# Reshaping a nanobody's interface with an Eggerthella YlxR protein

The starting design was a nanobody modelled against a mostly helical surface of a YlxR family protein from an unclassified Eggerthella.

Target: MEKRTKQRTCIECRKACQKGELIRIVRTPDGQVEYDPSGKANGRGAYLCSLACLEKALQTHKLDKALRMKVNEEDNERIAQEVMSAVLD

Starting nanobody: EVQLQESGGGLVQAGGSLRLSCAASGSISSDDVMGWYRQAPGKQREVVAVIFSLGNTYYVDSVKGRFTISRDNAKNTVYLQMNSLKPEDTAVYYCNVNFPTSPNDQEWGKGTLVTVSS

A model of the two together, with the target as the first chain:
């Protein structure tokens, strides 16, 4: 029996990758936007395949569409900080 | 395969300046994200400054206004200009490149020591 591997598509470049290979940004049930390094946070997720795709998506407001909310400049800055800090892993 | 080599570290008195350079041995694309990270003794490595593919820059709050990251793609080099140095800036500084293939597709330099004396 073949096991199915969960895949998600990068919202910027549209490349399909395994879920664990992507940066997940989540809209939590409280309506907050945050970086989800675990992949397990509750909420609507948007996925990005690289720091470069993240930058482009933030600049072109693709997270607004993907998360169905307004993502403001302070959120963009905080998300970028969180993802860049996780690069250390 | 890309290899990164930092230079420009050393001992400097508080209030002084240093310029770090990081040369890449292979081609660096404008789509690659480059940055400087640092690790003080007994602490975890932390982000200092990042320059993104579109030219946007990010700085940790503690260095904003004092440090400037820049890149010269023709020379495959990224720089960190460090002004108004403080003893808490003492650390080994590492260059990093993050490739657009995946979030963890990256290379690190060997590090250059910066010591800021009071």
């Amino acid at each position: 029996m073949e096991k199915r591997t969960k895949q998600r598509t990068c919202i910027e470049c549209r490349k399909a990758c395994q879920k664990g290979e992507l940066i997940r940004i989540v809209r939590t049930p409280d309506g907050q936007v945050e970086y989800d390094p675990s992949g397990k946070a509750n909420g609507r997720g948007a996925y990005l395949c690289s720091l470069a795709c993240l930058e482009k998506a933030l600049q072109t407001h693709k997270l607004d569409k993907a998360l169905r909310m307004k993502v403001n400049e302070e959120d963009n800055e905080r998300i970028a900080q969180e993802v860049m800090s996780a690069v250390l892993d | 395969e890309v290899q990164l080599q930092e230079s420009g570290g050393g001992l400097v008195q508080a209030g002084g300046s240093l310029r770090l350079s990081c040369a890449a041995s292979g081609s660096i694309s404008s789509d690659d994200v480059m940055g400087w990270y640092r690790q003080a003794p007994g602490k975890q490595r932390e982000v200092v400054a990042v320059i993104f593919s579109l030219g946007n820059t990010y700085y940790v709050d503690s260095v904003k206004g004092r440090f400037t990251i820049s890149r010269d793609n023709a020379k495959n080099t990224v720089y960190l200009q460090m002004n108004s140095l403080k003893p808490e800036d003492t650390a080994v500084y590492y260059c990093n490149v993050n490739f657009p293939t995946s979030p963890n597709d990256q290379e690190w330099g060997k590090g250059t020591l910066v010591t800021v004396s009071s």

Residues are numbered sequentially along each chain, not by an antibody scheme. All structures and binding outcomes here were predicted computationally, not measured.

The nanobody's CDR1 met the target's Leu51 and Ala52, while CDR2 lay across Glu55, Gln81 and Met84. CDR3 reached the target's Glu21 to Ile23 stretch and Cys49, and framework side chains covered its Leu88. Each trial made one mutation in the template, the best nanobody so far.

## Trial 1: p.Tyr58Phe

Tyr58 in CDR2 rested against the target's Gln81 and Met84. In simulations of the complex, the p.Tyr58Phe variant was predicted to bind about as favorably as the template. Phenylalanine kept both contacts, suggesting that the hydroxyl contributed little.

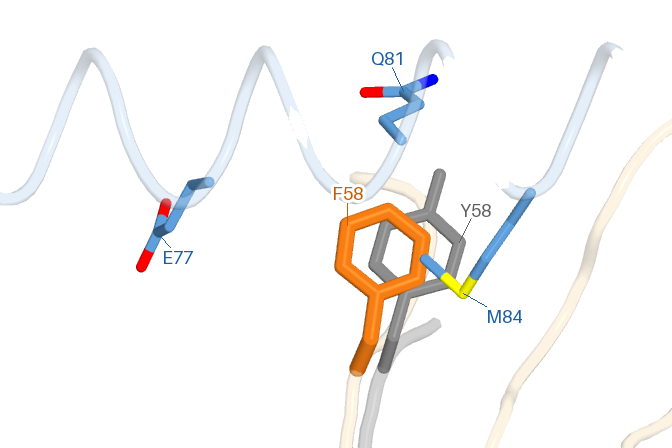
The p.Tyr58Phe site, with the old side chain gray, the new one orange, and target residues Glu77, Gln81 and Met84 blue. Only one of the repeated predictions is pictured each time, with dashes for its possible hydrogen bonds; a bond that most other predictions lack is treated as absent in the text.

## Trial 2: p.Tyr58Asp

The same ring, beside the target's Gln81 and Met84, was next replaced with aspartate. The variant's predicted affinity came out far behind the template's. No reliable binding pose emerged. Aspartate probably covered Met84 poorly and brought negative charge near the target's Glu77.

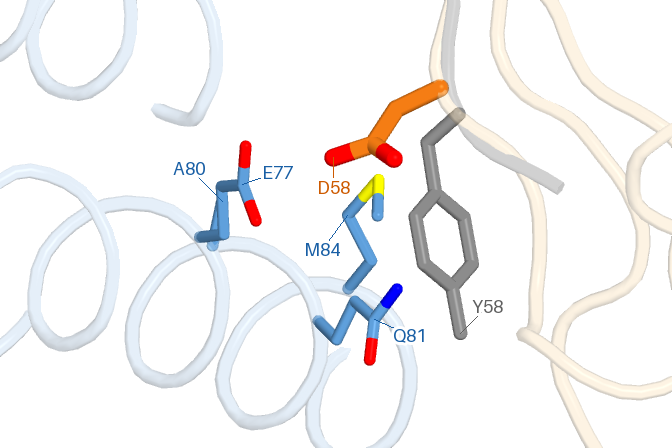
The p.Tyr58Asp site with target residues Glu77, Ala80, Gln81 and Met84.

## Trial 3: p.Val33Leu

Val33 in CDR1 nestled against the target's Leu51 and Ala52. Applied to this binder, p.Val33Leu was predicted to be highly detrimental to binding. The complex could not be modelled with confidence. Leucine is also hydrophobic, so its greater length or different branching was the likely problem.

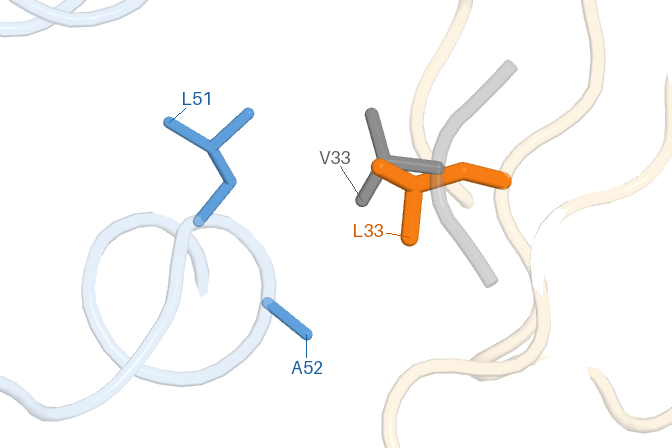
The p.Val33Leu site with target residues Leu51 and Ala52.

## Trial 4: p.Pro103Ile

Pro103 in CDR3 touched the target's Glu21, Leu22, Ile23 and Cys49. In simulations, the p.Pro103Ile variant was predicted to bind more favorably, and it became the template.

Isoleucine lay against the target's Ile23 and Leu51 and formed a backbone-to-backbone hydrogen bond with Cys49. The binder's Pro100 backbone also bonded to the target's Ser50. Proline lacks an amide hydrogen, so replacing it plausibly let the loop pair with the target's backbone while adding hydrophobic contact.

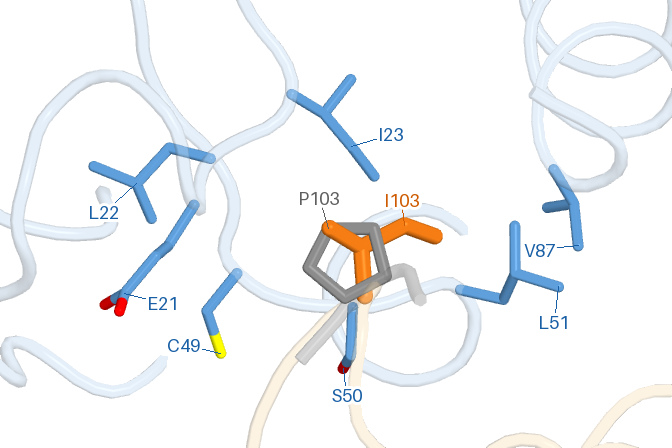
The p.Pro103Ile site with target residues including Ile23, Cys49, Ser50 and Leu51.

## Trial 5: p.Val50Asp

Val50 in CDR2 contacted the target's Met84. The computed affinity of the p.Val50Asp variant fell far behind the template's. No dependable pose was found, probably because burying a carboxylate against methionine costs hydration without supplying a polar partner.

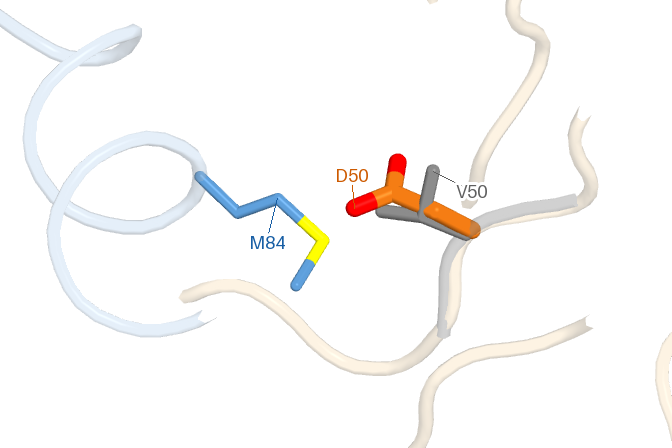
The p.Val50Asp variant laid onto the earlier design's pose, with the target's Met84.

## Trial 6: p.Tyr58Arg

In the current template, Tyr58 touched the target's Gln81 and Met84 and hydrogen-bonded to Gln81. The p.Tyr58Arg mutation was predicted to be highly beneficial for binding and was carried forward.

Arginine formed salt bridges with the target's Glu55 and Glu77 while lying against Ala80 and Met84. The binder's Tyr59 backbone gained a hydrogen bond to the target's Gln81, although Ser53 and Leu54 lost theirs to its Glu55. Charge pairing apparently outweighed those losses, with arginine's long stem preserving nonpolar contact.

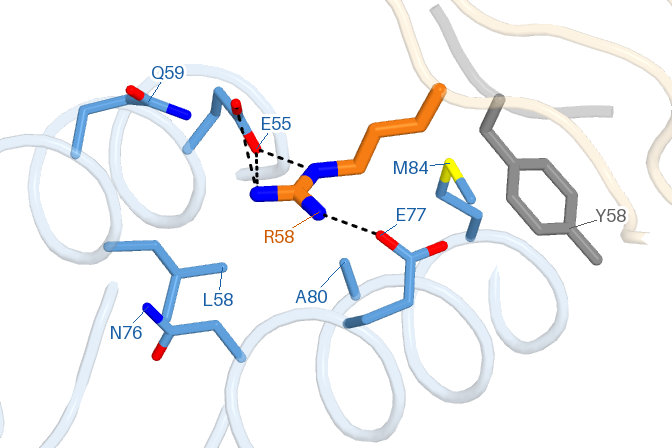
The p.Tyr58Arg site with target residues including Glu55, Glu77, Ala80 and Met84.

## Trial 7: p.Asn56Tyr

Asn56 in CDR2 touched and hydrogen-bonded to the target's Glu55. In simulations, the p.Asn56Tyr variant was predicted to bind about as favorably as the template, which was retained. Tyrosine lost the hydrogen bond but leaned on the target's Glu55 and Gln59, perhaps an even exchange.

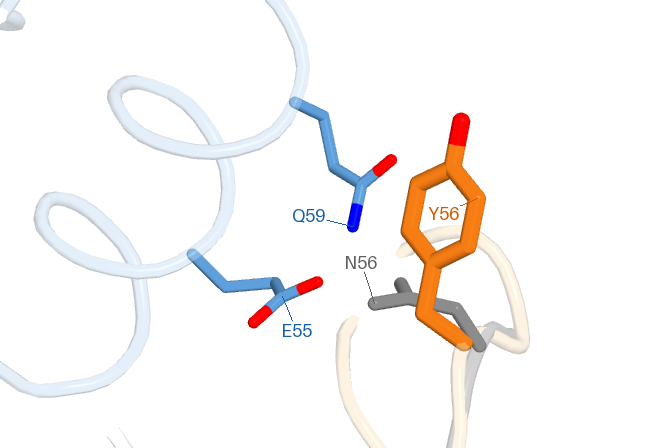
The p.Asn56Tyr site with target residues Glu55 and Gln59.

## Trial 8: p.Pro100Asp

Pro100 in CDR3 hydrogen-bonded through its backbone to the target's Ser50. The predicted affinity of p.Pro100Asp came out roughly even, leaving the template unchanged. Aspartate preserved that bond, and the binder's Thr101 backbone gained one to the target's Lys15. A backbone contact probably made side-chain identity less important here.

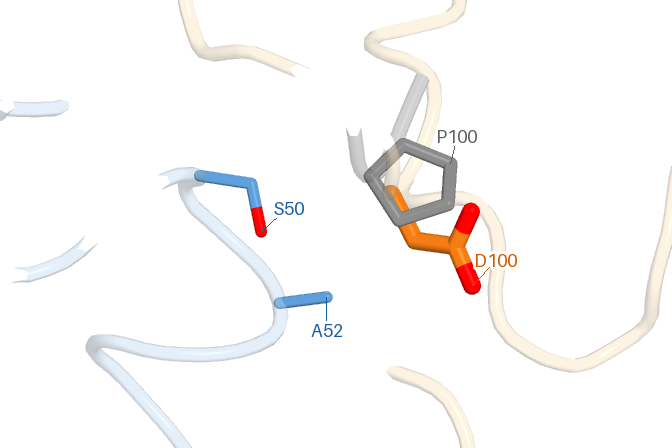
The p.Pro100Asp site with target residues Ser50 and Ala52.

## Trial 9: p.Phe52Arg

Phe52 in CDR2 spanned the target's Leu51, Glu55 and Met84. Applied to this binder, p.Phe52Arg was predicted to be severely detrimental to binding. The variant had no trustworthy placement on the target. Despite the nearby glutamate, this partly hydrophobic site seemed to suit a ring better than a charge.

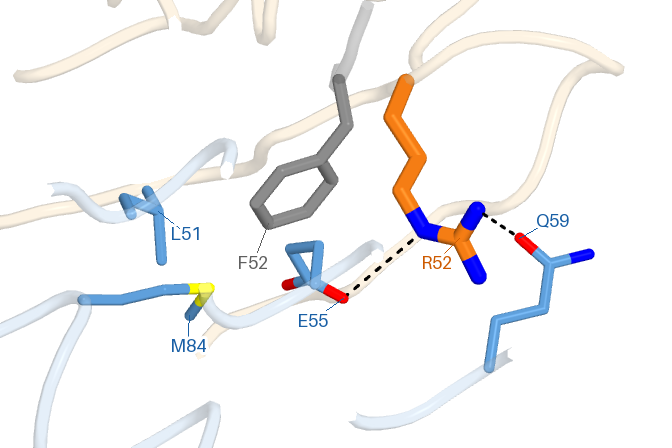
The p.Phe52Arg site with target residues Leu51, Glu55, Gln59 and Met84.

## Trial 10: p.Val33Met

Val33, still against the target's Leu51 and Ala52, was changed to methionine. In simulations, this variant was predicted to bind far less favorably than the template.

Methionine kept both contacts, but the binder's Phe52 lost touch with the target's Met84, and its Trp108 with the target's Val87. Together with the leucine result, this suggested a tight space where longer side chains disturb the surrounding fit.

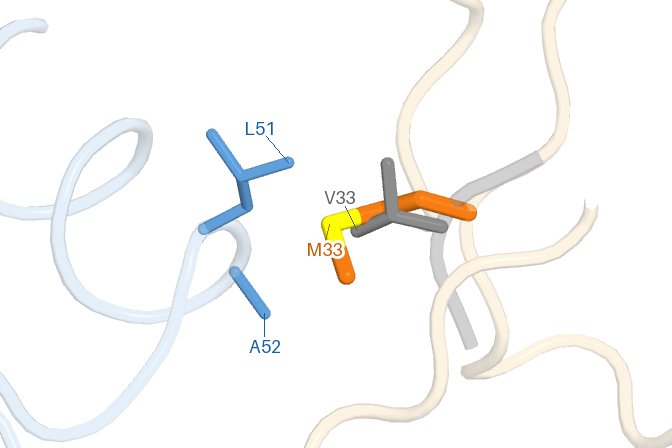
The p.Val33Met site with target residues Leu51 and Ala52.

## Trial 11: p.Asp31Asn

Asp31 in CDR1 only grazed the target's Ala52 and Lys56. The computed affinity of p.Asp31Asn came out about level with the template's. Asparagine just brushed Ala52, so the negative charge had apparently added little.

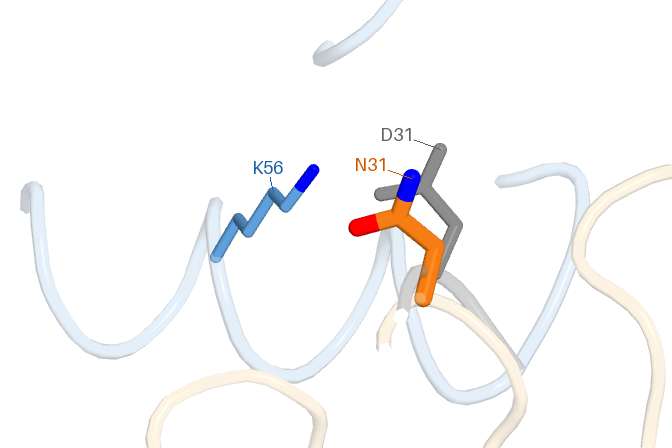
The p.Asp31Asn site with the target's Lys56.

## Trial 12: p.Asp31His

Histidine next replaced Asp31 at the fringe of the target's Ala52 and Lys56. This mutation was predicted to be roughly neutral for binding. The ring made only faint contact with Ala52, probably leaving its extra bulk in solvent.

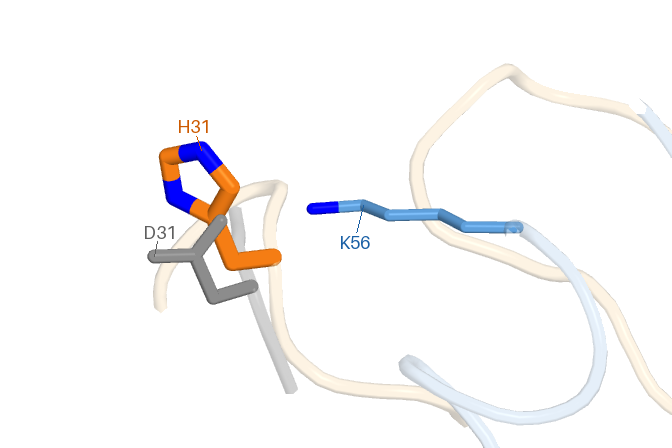
The p.Asp31His site with the target's Lys56.

## Trial 13: p.Asp31Ser

Asp31, with its slight contact with the target's Ala52 and Lys56, was then shortened to serine. In simulations, the variant was predicted to bind about as favorably as the template. Serine also skimmed Ala52, consistent with a peripheral position. None of the position 31 mutations was kept.

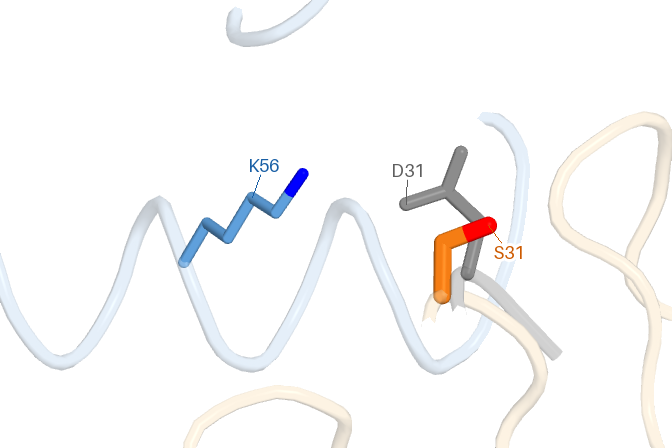
The p.Asp31Ser site with the target's Lys56.

## Trial 14: p.Arg58Phe

Arg58 bridged the target's Glu55 and Glu77 and touched Ala80 and Met84. The predicted affinity of p.Arg58Phe came out far behind the template's.

Phenylalanine settled against the target's Gln81 and Met84. The binder's Ser53 and Leu54 regained their hydrogen bonds to the target's Glu55, but the salt bridges and the binder's Tyr59 backbone bond disappeared. A ring that had matched tyrosine evidently could not replace arginine's charge pairing.

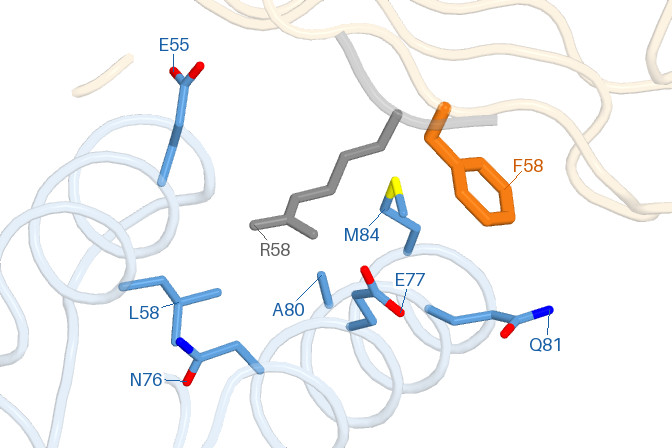
The p.Arg58Phe site with target residues including Glu55, Glu77, Gln81 and Met84.

## Trial 15: p.Asn104Arg

Asn104 in CDR3 scarcely reached the target's Gly20. Applied to this binder, p.Asn104Arg was predicted to be beneficial for binding, and the variant became the template.

Arginine hydrogen-bonded to the backbone of the target's Ala86, which the binder's Ile103 now also touched. The binder's Phe52 lost contact with the target's Met84, but the longer side chain's new anchor at the helix end probably more than compensated.

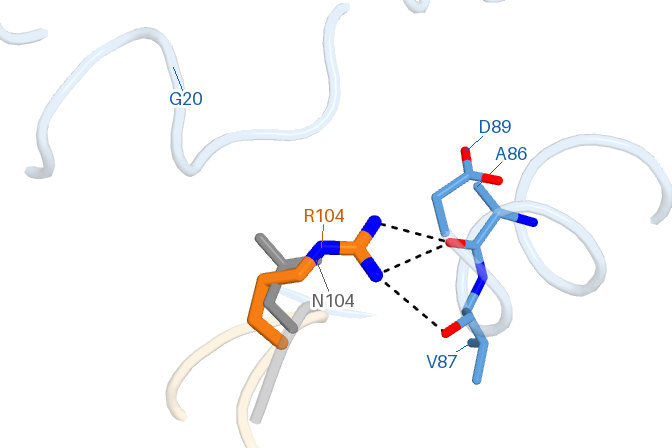
The p.Asn104Arg site with target residues Gly20, Ala86, Val87 and Asp89.

## Trial 16: p.Phe52Asn

Phe52 now rested on the target's Leu51 and Glu55. In simulations, the p.Phe52Asn variant was predicted to bind less favorably than the template, and it was dropped.

Asparagine made only marginal contact with the target's Glu55 and Gln59. The binder's Asn56 lost its hydrogen bond to the target's Glu55, while Asp31 gained a salt bridge to the target's Lys56. As with arginine here, losing the ring's cover over the target's Leu51 was a likely cost.

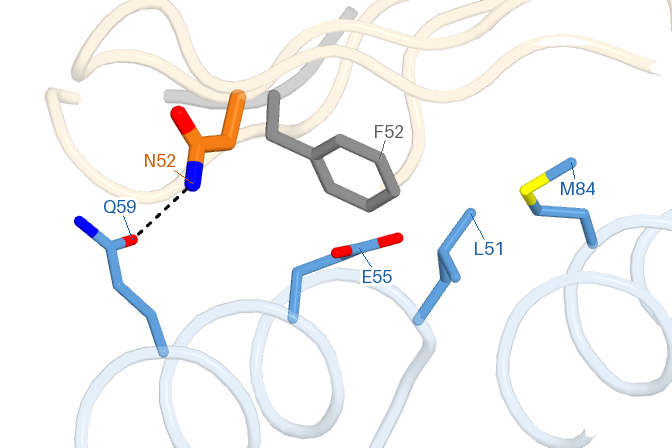
The p.Phe52Asn site with target residues Leu51, Glu55, Gln59 and Met84.

## What this target wants from a binder

The best design carried p.Tyr58Arg/p.Pro103Ile/p.Asn104Arg. Its interface was modelled with confidence, and it was predicted to bind far better than the start.

Final nanobody: EVQLQESGGGLVQAGGSLRLSCAASGSISSDDVMGWYRQAPGKQREVVAVIFSLGNTRYVDSVKGRFTISRDNAKNTVYLQMNSLKPEDTAVYYCNVNFPTSIRDQEWGKGTLVTVSS

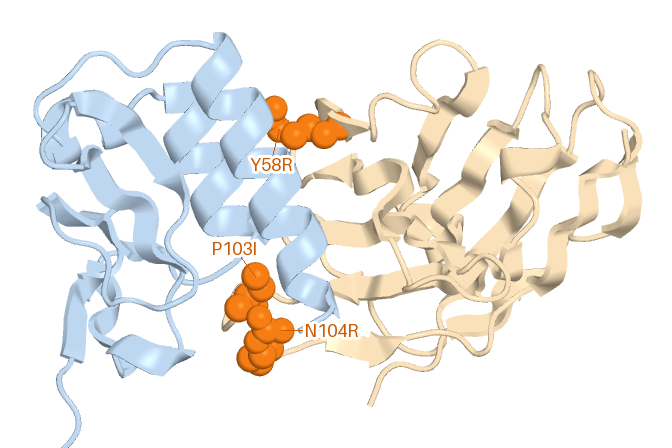
The final complex, with the target pale blue, the binder pale orange and side chains differing from the start as orange spheres.

The predictions favored a hydrophobic core flanked by well-placed polar contacts. On the binder, that meant compact Val33 against the target's Leu51 and Ala52, nonpolar Val50 against Met84, and aromatic Phe52 over Leu51. The framework's Tyr37, Arg45 and Trp108 covered the target's Leu88 but were never varied.

Binder position 58 favored arginine, which reached the target's Glu55 and Glu77. In CDR3, the predictions preferred Ile103, with a hydrophobic side chain and a backbone able to pair with the target's Cys49, and Arg104, long enough to bond to the target's Ala86 backbone.

Binder positions 31, 56 and 100 tolerated the mutations tried, without clear gain. The predictions argued against longer side chains at 33, aspartate at 50 or 58, and exchanging the ring at 52 for a polar or charged group.